Q: The target is an ECF-subfamily RNA polymerase sigma-70 factor from Chitinophaga.

Target sequence: MNQLRTSKIEKNWHLLAGGDREGLYECFDLFYDDLFRLGVALYRDVDLVQGCINELFLELWKIRERLKEVQNIQQYVITIFKRLLYKASNGAKVVLFDEAVHMELTQSSYEEMLIALQTDEGLKAKLQVAMKQLSGRQMQLVQMRFYEGRGFKEMAEVTGLTERTIYNTLHNALQVLRKEMD

Starting minibinder sequence: MSEDERLAKRLHEDMSPEDLLIIALFLILQQPDPDRIFREFREAVRANPNADVEELQKILTEVMARARERQ

The two are predicted to dock like this:
Amino acid sequence: MNQLRTSKIEKNWHLLAGGDREGLYECFDLFYDDLFRLGVALYRDVDLVQGCINELFLELWKIRERLKEVQNIQQYVITIFKRLLYKASNGAKVVLFDEAVHMELTQSSYEEMLIALQTDEGLKAKLQVAMKQLSGRQMQLVQMRFYEGRGFKEMAEVTGLTERTIYNTLHNALQVLRKEMD
Amino acid sequence: MSEDERLAKRLHEDMSPEDLLIIALFLILQQPDPDRIFREFREAVRANPNADVEELQKILTEVMARARERQ
Repeated sequence: MNQLRTSKIEKNWHLLAGGDREGLYECFDLFYDDLFRLGVALYRDVDLVQGCINELFLELWKIRERLKEVQNIQQYVITIFKRLLYKASNGAKVVLFDEAVHMELTQSSYEEMLIALQTDEGLKAKLQVAMKQLSGRQMQLVQMRFYEGRGFKEMAEVTGLTERTIYNTLHNALQVLRKEMD
Repeated sequence: MSEDERLAKRLHEDMSPEDLLIIALFLILQQPDPDRIFREFREAVRANPNADVEELQKILTEVMARARERQ
């Protein structure tokens, strides 16, 4: 999924969650081809697949107030769609919104990343390399900002730097971390 | 809005949640008891699954403050 399409999905998902029907229509258009290809690959029943895509988006509209809770939009949509396909193909009555499934899907990406770090020595090694790439000033400001929770004004008073310089230094530290963790 | 607030907002707008989680991991691994801090942070993130960057930073600051109080 490219960055432009991902940005459009996020924008229109939040419009949908806020009750904007244009957000719903744009999300439908943005997801349709991928859901159709996936559904036909799984069940080879075009009418079933098209019906399930329509039902999915009707349900998303009904539960739109809960959609701000979703962090990984594409994974959420695909997982709910696969569940709908499976149940519909078996003739079962489908309850699309399942609180337990919703909660499971909305929390997985952050927690999975944290668990992986506790257990993945390769990822820990990347983090250690990234730490070595930060300058002493970058590390100091990261610690002041994120460990100690200090505001930019207080950081400027302690360090003698301008608030703009502190911002630029933290932004550059983020770029270092992104590069090393890529 | 003060310059402090404007720059903080701009920084959060430039960050993804993943950026914040990476910073959190940096900071936690430097601590004397990182496993406990990882567990506390993970539990707080689980309780706030759709937290944005600002909310994640507040959670991190609170978890770290509790860790400092134990030292």

A: All structures and binding effects here are computed predictions, not measurements.

Q: The starting binder is the first template, the design each step is compared with. What does Leu60→Lys do in its fourth helix?

A: It is predicted to impair binding severely. Leu60 only grazes the target's Phe146, whereas lysine lies against that residue and hydrogen-bonds to its backbone. However, the binder's Leu20 loses Phe146, and its Asp14 loses the target's His171. The new bond probably cannot repay the cost of placing a charge in nonpolar surroundings. Leu60 stays.

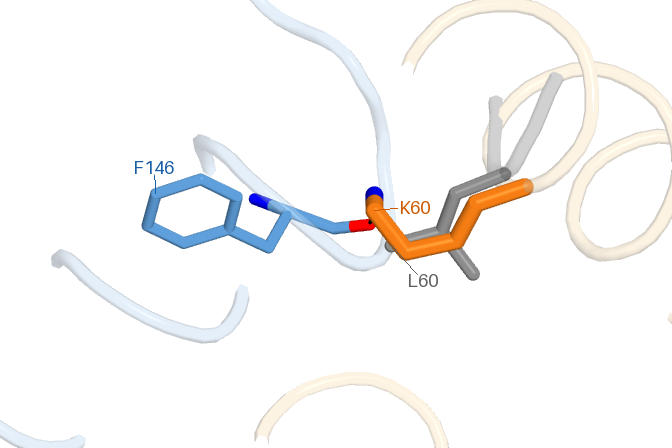
Leu60→Lys beside the target's Phe146, with the old side chain gray, the new one orange and the target blue. The close-ups each come from a single predicted structure, whose polar contacts are dashed; a bond that most other predictions lack is treated as absent in the text.

Q: What about Pro49→Tyr, in the loop after helix 3?

A: Binding is expected to stay about the same. Tyrosine keeps proline's contact with the target's Gln107 and also reaches Met103. Elsewhere, the binder's Glu3 forms a salt bridge with the target's Arg164, and its Gln57 bonds to the backbone of the target's Arg145. The contacts do not explain why these additions bring no benefit, and the template is unchanged.

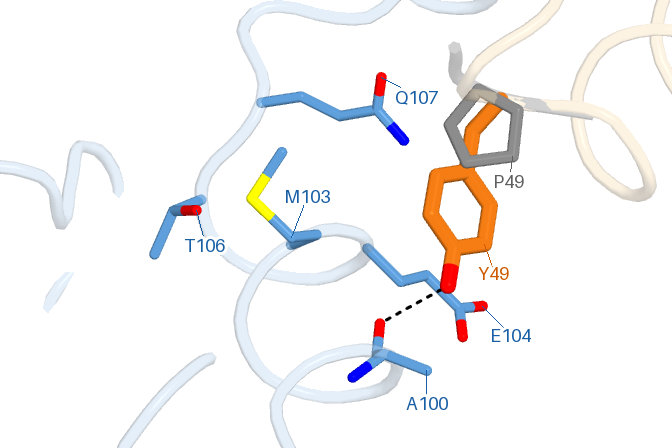
Pro49→Tyr with target residues including Met103 and Gln107.

Q: How does Arg42→Asn fare in helix 3?

A: This replacement is expected to hurt. Arginine stretches along the target's Glu111, Leu114 and Ile115 and hydrogen-bonds to Gln118, while asparagine retains only Leu114. The backbone bond from the binder's Ala51 to the target's Tyr110 also disappears. Asparagine seems too short to span this surface, so Arg42 remains.

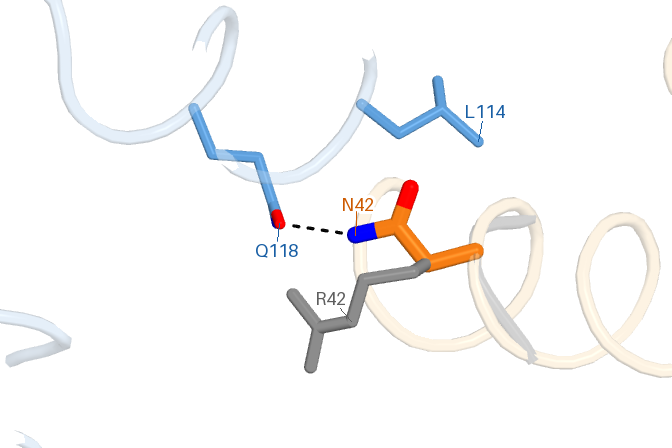
Arg42→Asn near the target's Leu114 and Gln118, with the old binder overlaid on the new pose.

Q: And Arg46→Lys, a turn further along?

A: Little change in binding is predicted. Arginine's salt bridge with the target's Glu111 becomes a simple contact with lysine. Keeping a positive charge nearby may be enough, but the template retains arginine.

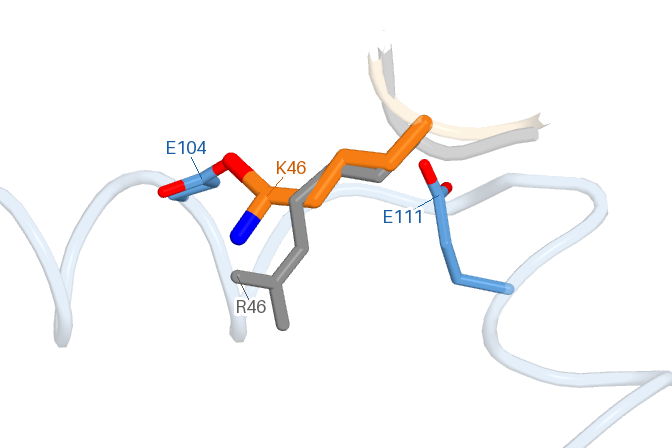
Arg46→Lys with the target's Glu104 and Glu111, the old binder superimposed on the new pose.

Q: What happens when Arg10→Glu reverses a charge in helix 1?

A: It is expected to neither help nor hurt. Arginine sits near the like charge of the target's Arg164; glutamate forms a salt bridge with it and still touches the target's Tyr167. Meanwhile, the binder's Leu11 loses the target's Phe152 and Leu170, and its Asp14 loses the target's His171. Those losses may cancel the better charge pairing, and Arg10 stays.

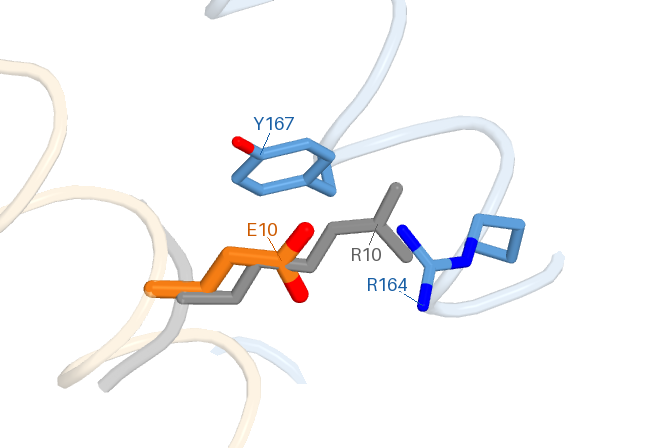
Arg10→Glu beside the target's Arg164 and Tyr167.

Q: What comes of Leu29→Trp in helix 2?

A: Predicted binding holds roughly level. Leucine only brushes the target's Leu127, while tryptophan rests against both Leu127 and Lys124. The binder's Arg10 also ends up clear of the target's Arg164. There appears to be room for a large ring here but little reward, so the template keeps leucine.

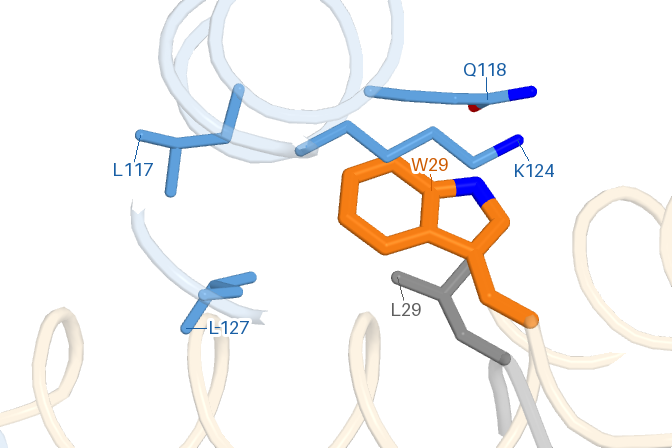
Leu29→Trp among the target's Leu117, Gln118, Lys124 and Leu127.

Q: How about Asp14→Lys, at the end of helix 1?

A: That step is predicted to impair binding. Lysine preserves the contact with the target's His171 and the backbone hydrogen bond to its Arg178, but loses the hydrogen bond to its Tyr167. Aspartate can accept a bond from a tyrosine hydroxyl and the charged lysine side chain cannot, which may explain the difference. Asp14 is kept.

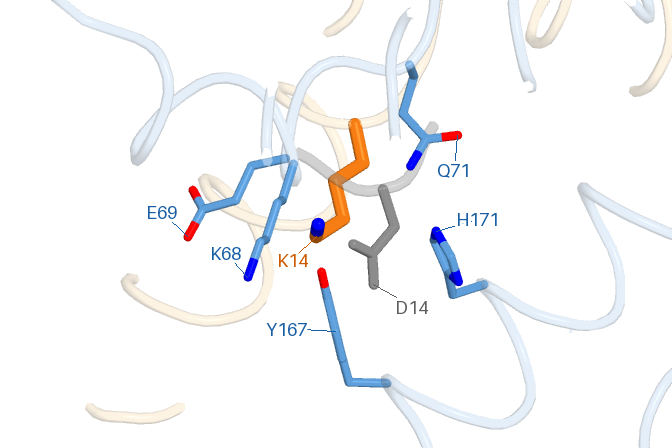
Asp14→Lys with target residues including Tyr167 and His171.

Q: Back at position 42, what does Arg42→Glu do?

A: Glutamate is expected to hurt and is not adopted. It touches the target's Glu111 and Ile115, but gives up Leu114 and the hydrogen bond to Gln118, although the binder's Phe38 picks up Leu114. Repulsion from Glu111 probably contributes. Since asparagine also loses the Gln118 bond, arginine's reach may matter as well as its charge.

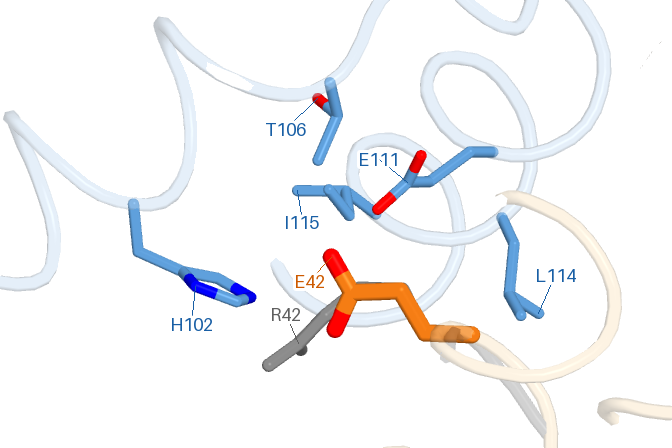
Arg42→Glu near the target's Glu111, Leu114 and Ile115, with the old binder overlaid on the new pose.

Q: What is the effect of Ile23→Trp, in the middle of helix 2?

A: It is predicted to impair binding greatly. Isoleucine fits against the target's Phe146 and Leu174. Tryptophan keeps Leu174 and reaches Val142, Ala173 and Leu177, but leaves Phe146. The binder's Asp19 gains the target's Leu174, while its Leu11 loses the target's Phe152. The bulky ring may disturb a close fit despite touching more of the target. Ile23 stays.

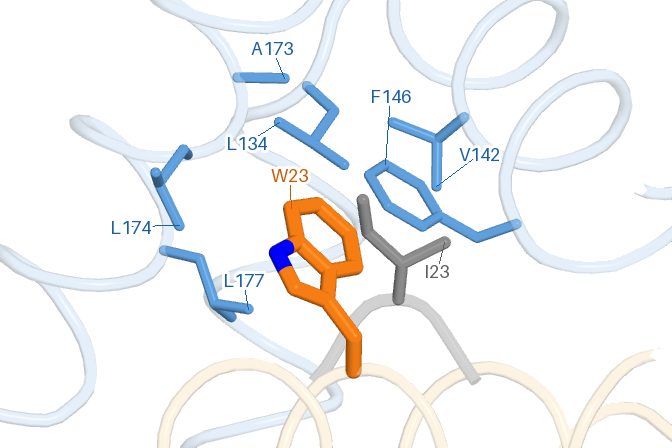
Ile23→Trp with target residues including Val142, Phe146, Leu174 and Leu177.

Q: And Glu3→Leu, near the start of helix 1?

A: No real difference in binding is expected. Glutamate skims the target's Glu163 and Arg164. Leucine settles against Glu163, while the binder's Leu11 loses the target's Leu170. The position looks peripheral, and the template stands.

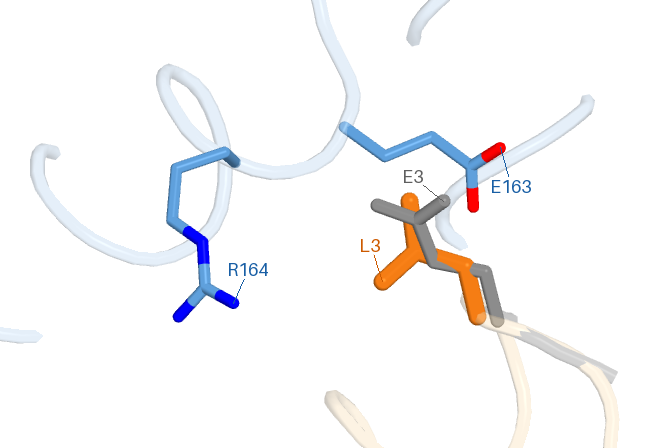
Glu3→Leu beside the target's Glu163 and Arg164.

Q: What does Leu60→Pro do in helix 4?

A: Proline is expected to hurt badly, so Leu60 remains. Leucine lightly touches the target's Phe146, but the proline variant cannot be placed reliably on the target, leaving no contacts to compare. Proline lacks the backbone amide hydrogen that a helix relies on, so disruption of helix 4 is a plausible cause.

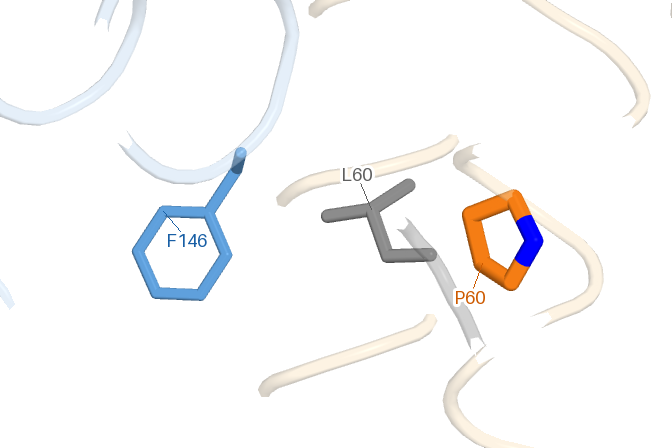
Leu60→Pro with the target's Phe146.

Q: How does Phe26→Asn turn out in helix 2?

A: The replacement is predicted to impair binding and is set aside. Both side chains meet the target's Leu127 and Met131, but a small polar amide is probably a poor partner for these hydrophobic residues. The binder's Arg42 also loses its bond to the target's Gln118, though its Phe38 and Leu60 gain contact with the target's Leu114 and Phe146, respectively.

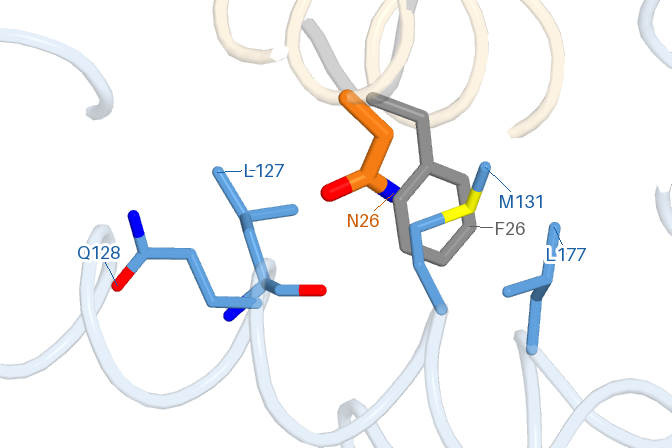
Phe26→Asn near the target's Leu127 and Met131, with the old binder superimposed on the new pose.

Q: What about Asp4→Trp in helix 1?

A: This step is expected to hurt. Asp4 hydrogen-bonds to the backbone of the target's Phe152, and its own backbone bonds to the target's Glu163. Tryptophan lies against the target's Phe152, Lys153, Ala156 and Glu163 and removes a like-charge pairing with Glu163, but makes neither bond. Those bonds may be worth more than added surface, though contacts also shift elsewhere. Asp4 stays.

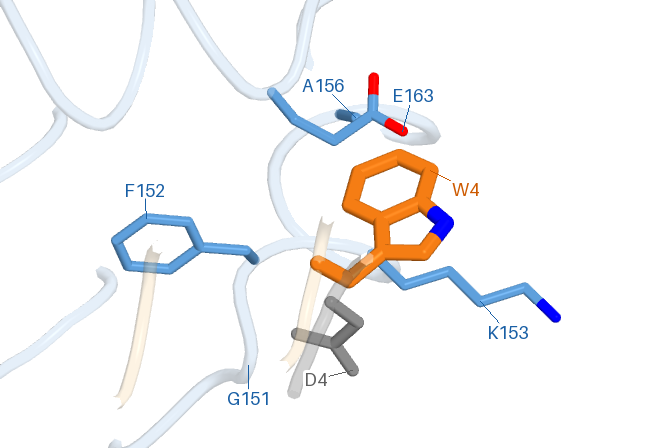
Asp4→Trp with target residues including Phe152, Lys153, Ala156 and Glu163.

Q: At position 26 again, what does Phe26→Ile do?

A: Isoleucine is predicted to improve binding. It keeps phenylalanine's contacts with the target's Leu127 and Met131 and adds Met139 and Leu177. Taken with the asparagine result, this suggests that the site favors a hydrophobic side chain and accommodates a branched one better than a flat ring. The Ile26 variant becomes the template.

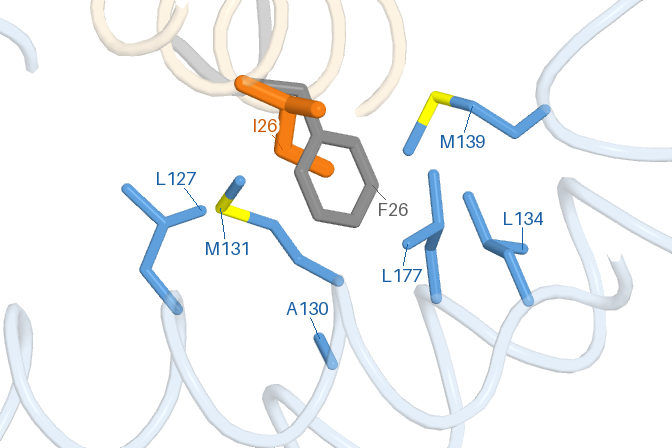
Phe26→Ile with target residues including Leu127, Met131, Met139 and Leu177.

Q: How does Glu3→Leu behave on this template?

A: Again, predicted binding is essentially unchanged. Leucine rests against the target's Glu163, where glutamate only skims Glu163 and Arg164. The binder's Ala8 gains the target's Phe152, while its Arg10 loses a hydrogen bond that this template makes to the target's Tyr167. The replacement is not carried forward.

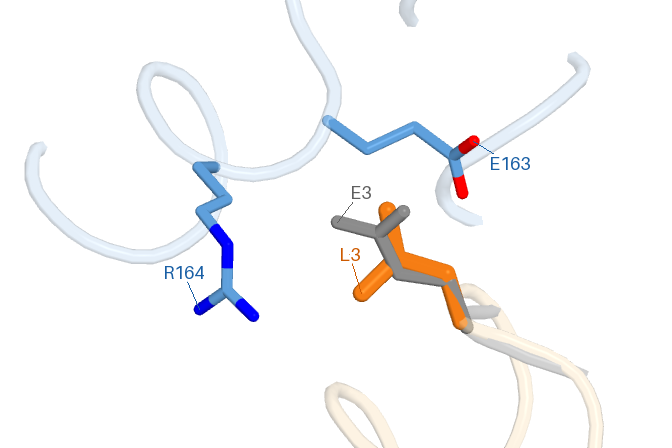
Glu3→Leu on the Ile26 template, near the target's Glu163 and Arg164.

Q: What happens with Leu25→Val in helix 2?

A: Valine is expected to help. In the template, Leu25 touches the target's Leu114 and Leu117; valine keeps Leu117 and exchanges Leu114 for Leu127. The binder's Leu7 also loses contact with the target's Arg164. A shorter hydrophobic side chain may let helix 2 sit more comfortably, though the contacts alone do not establish that. Val25 joins Ile26 in the template.

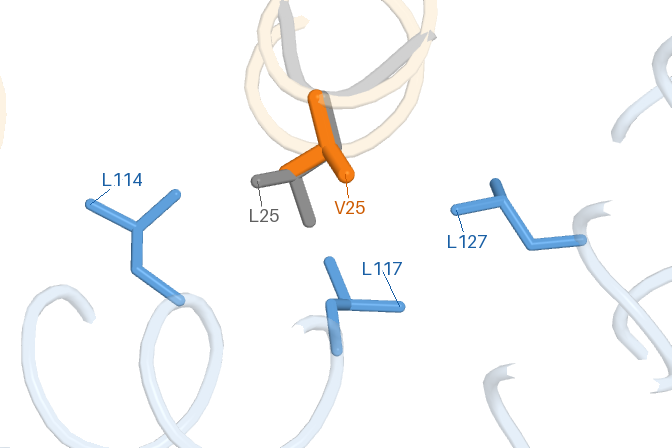
Leu25→Val among the target's Leu114, Leu117 and Leu127.

Q: And Leu21→Phe, a turn earlier in that helix?

A: It is predicted to leave binding much as it is. Either side chain contacts the target's Tyr110, Met113 and Leu114. The binder's Ile22 trades the target's Met113 for Leu117 and Leu177, and its Leu60 loses the target's Phe146. The ring seems to do the same job as leucine, which stays.

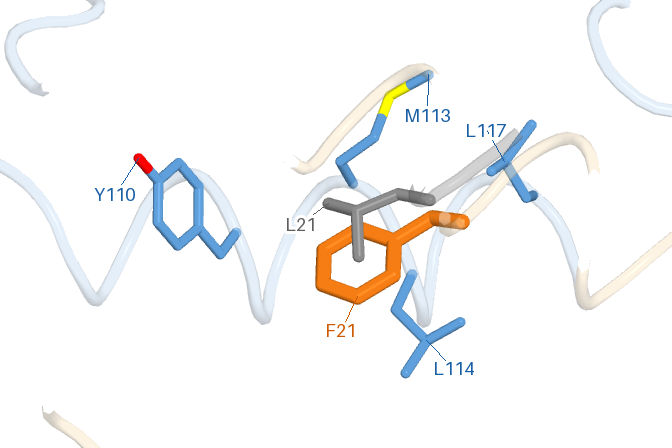
Leu21→Phe with the target's Tyr110, Met113, Leu114 and Leu117.

Q: Which design comes out best overall?

A: It is the template carrying Phe26→Ile and Leu25→Val. Together they are predicted to improve binding greatly over the start, and the interface is modelled with confidence.

Final sequence: MSEDERLAKRLHEDMSPEDLLIIAVILILQQPDPDRIFREFREAVRANPNADVEELQKILTEVMARARERQ

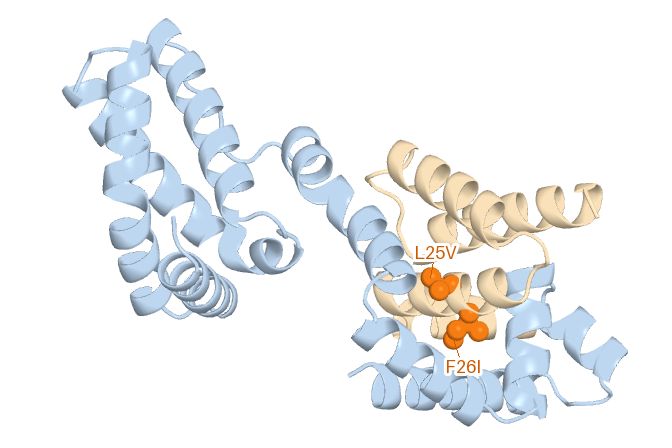
The whole final complex, with the target pale blue, the binder pale orange and the changed side chains, Val25 and Ile26, as orange spheres.

Q: What does this target want from a binder?

A: The predictions favor a closely fitting hydrophobic face on the binder's helix 2. Compact, branched side chains suit it: Ile23 against the target's Phe146, Val25 against its Leu117 and Leu127, and Ile26 among its Leu127, Met131, Met139 and Leu177. Binder position 21 accepts leucine or phenylalanine, and position 60 does best with leucine among the residues tried.

Around that face, they favor specific polar partners: the binder's Asp4 for the backbone of the target's Phe152, its Asp14 for the target's Tyr167, and its long Arg42 for the target's Gln118. Either arginine or lysine serves at binder position 46, while the replacements tried at 3, 10, 29 and 49 make little difference.

The predictions argue against lysine or proline at binder position 60, tryptophan at 4 or 23, asparagine at 26, lysine at 14, and asparagine or glutamate at 42. On this target, they appear to reward suitable shape and chemistry more than extra contact.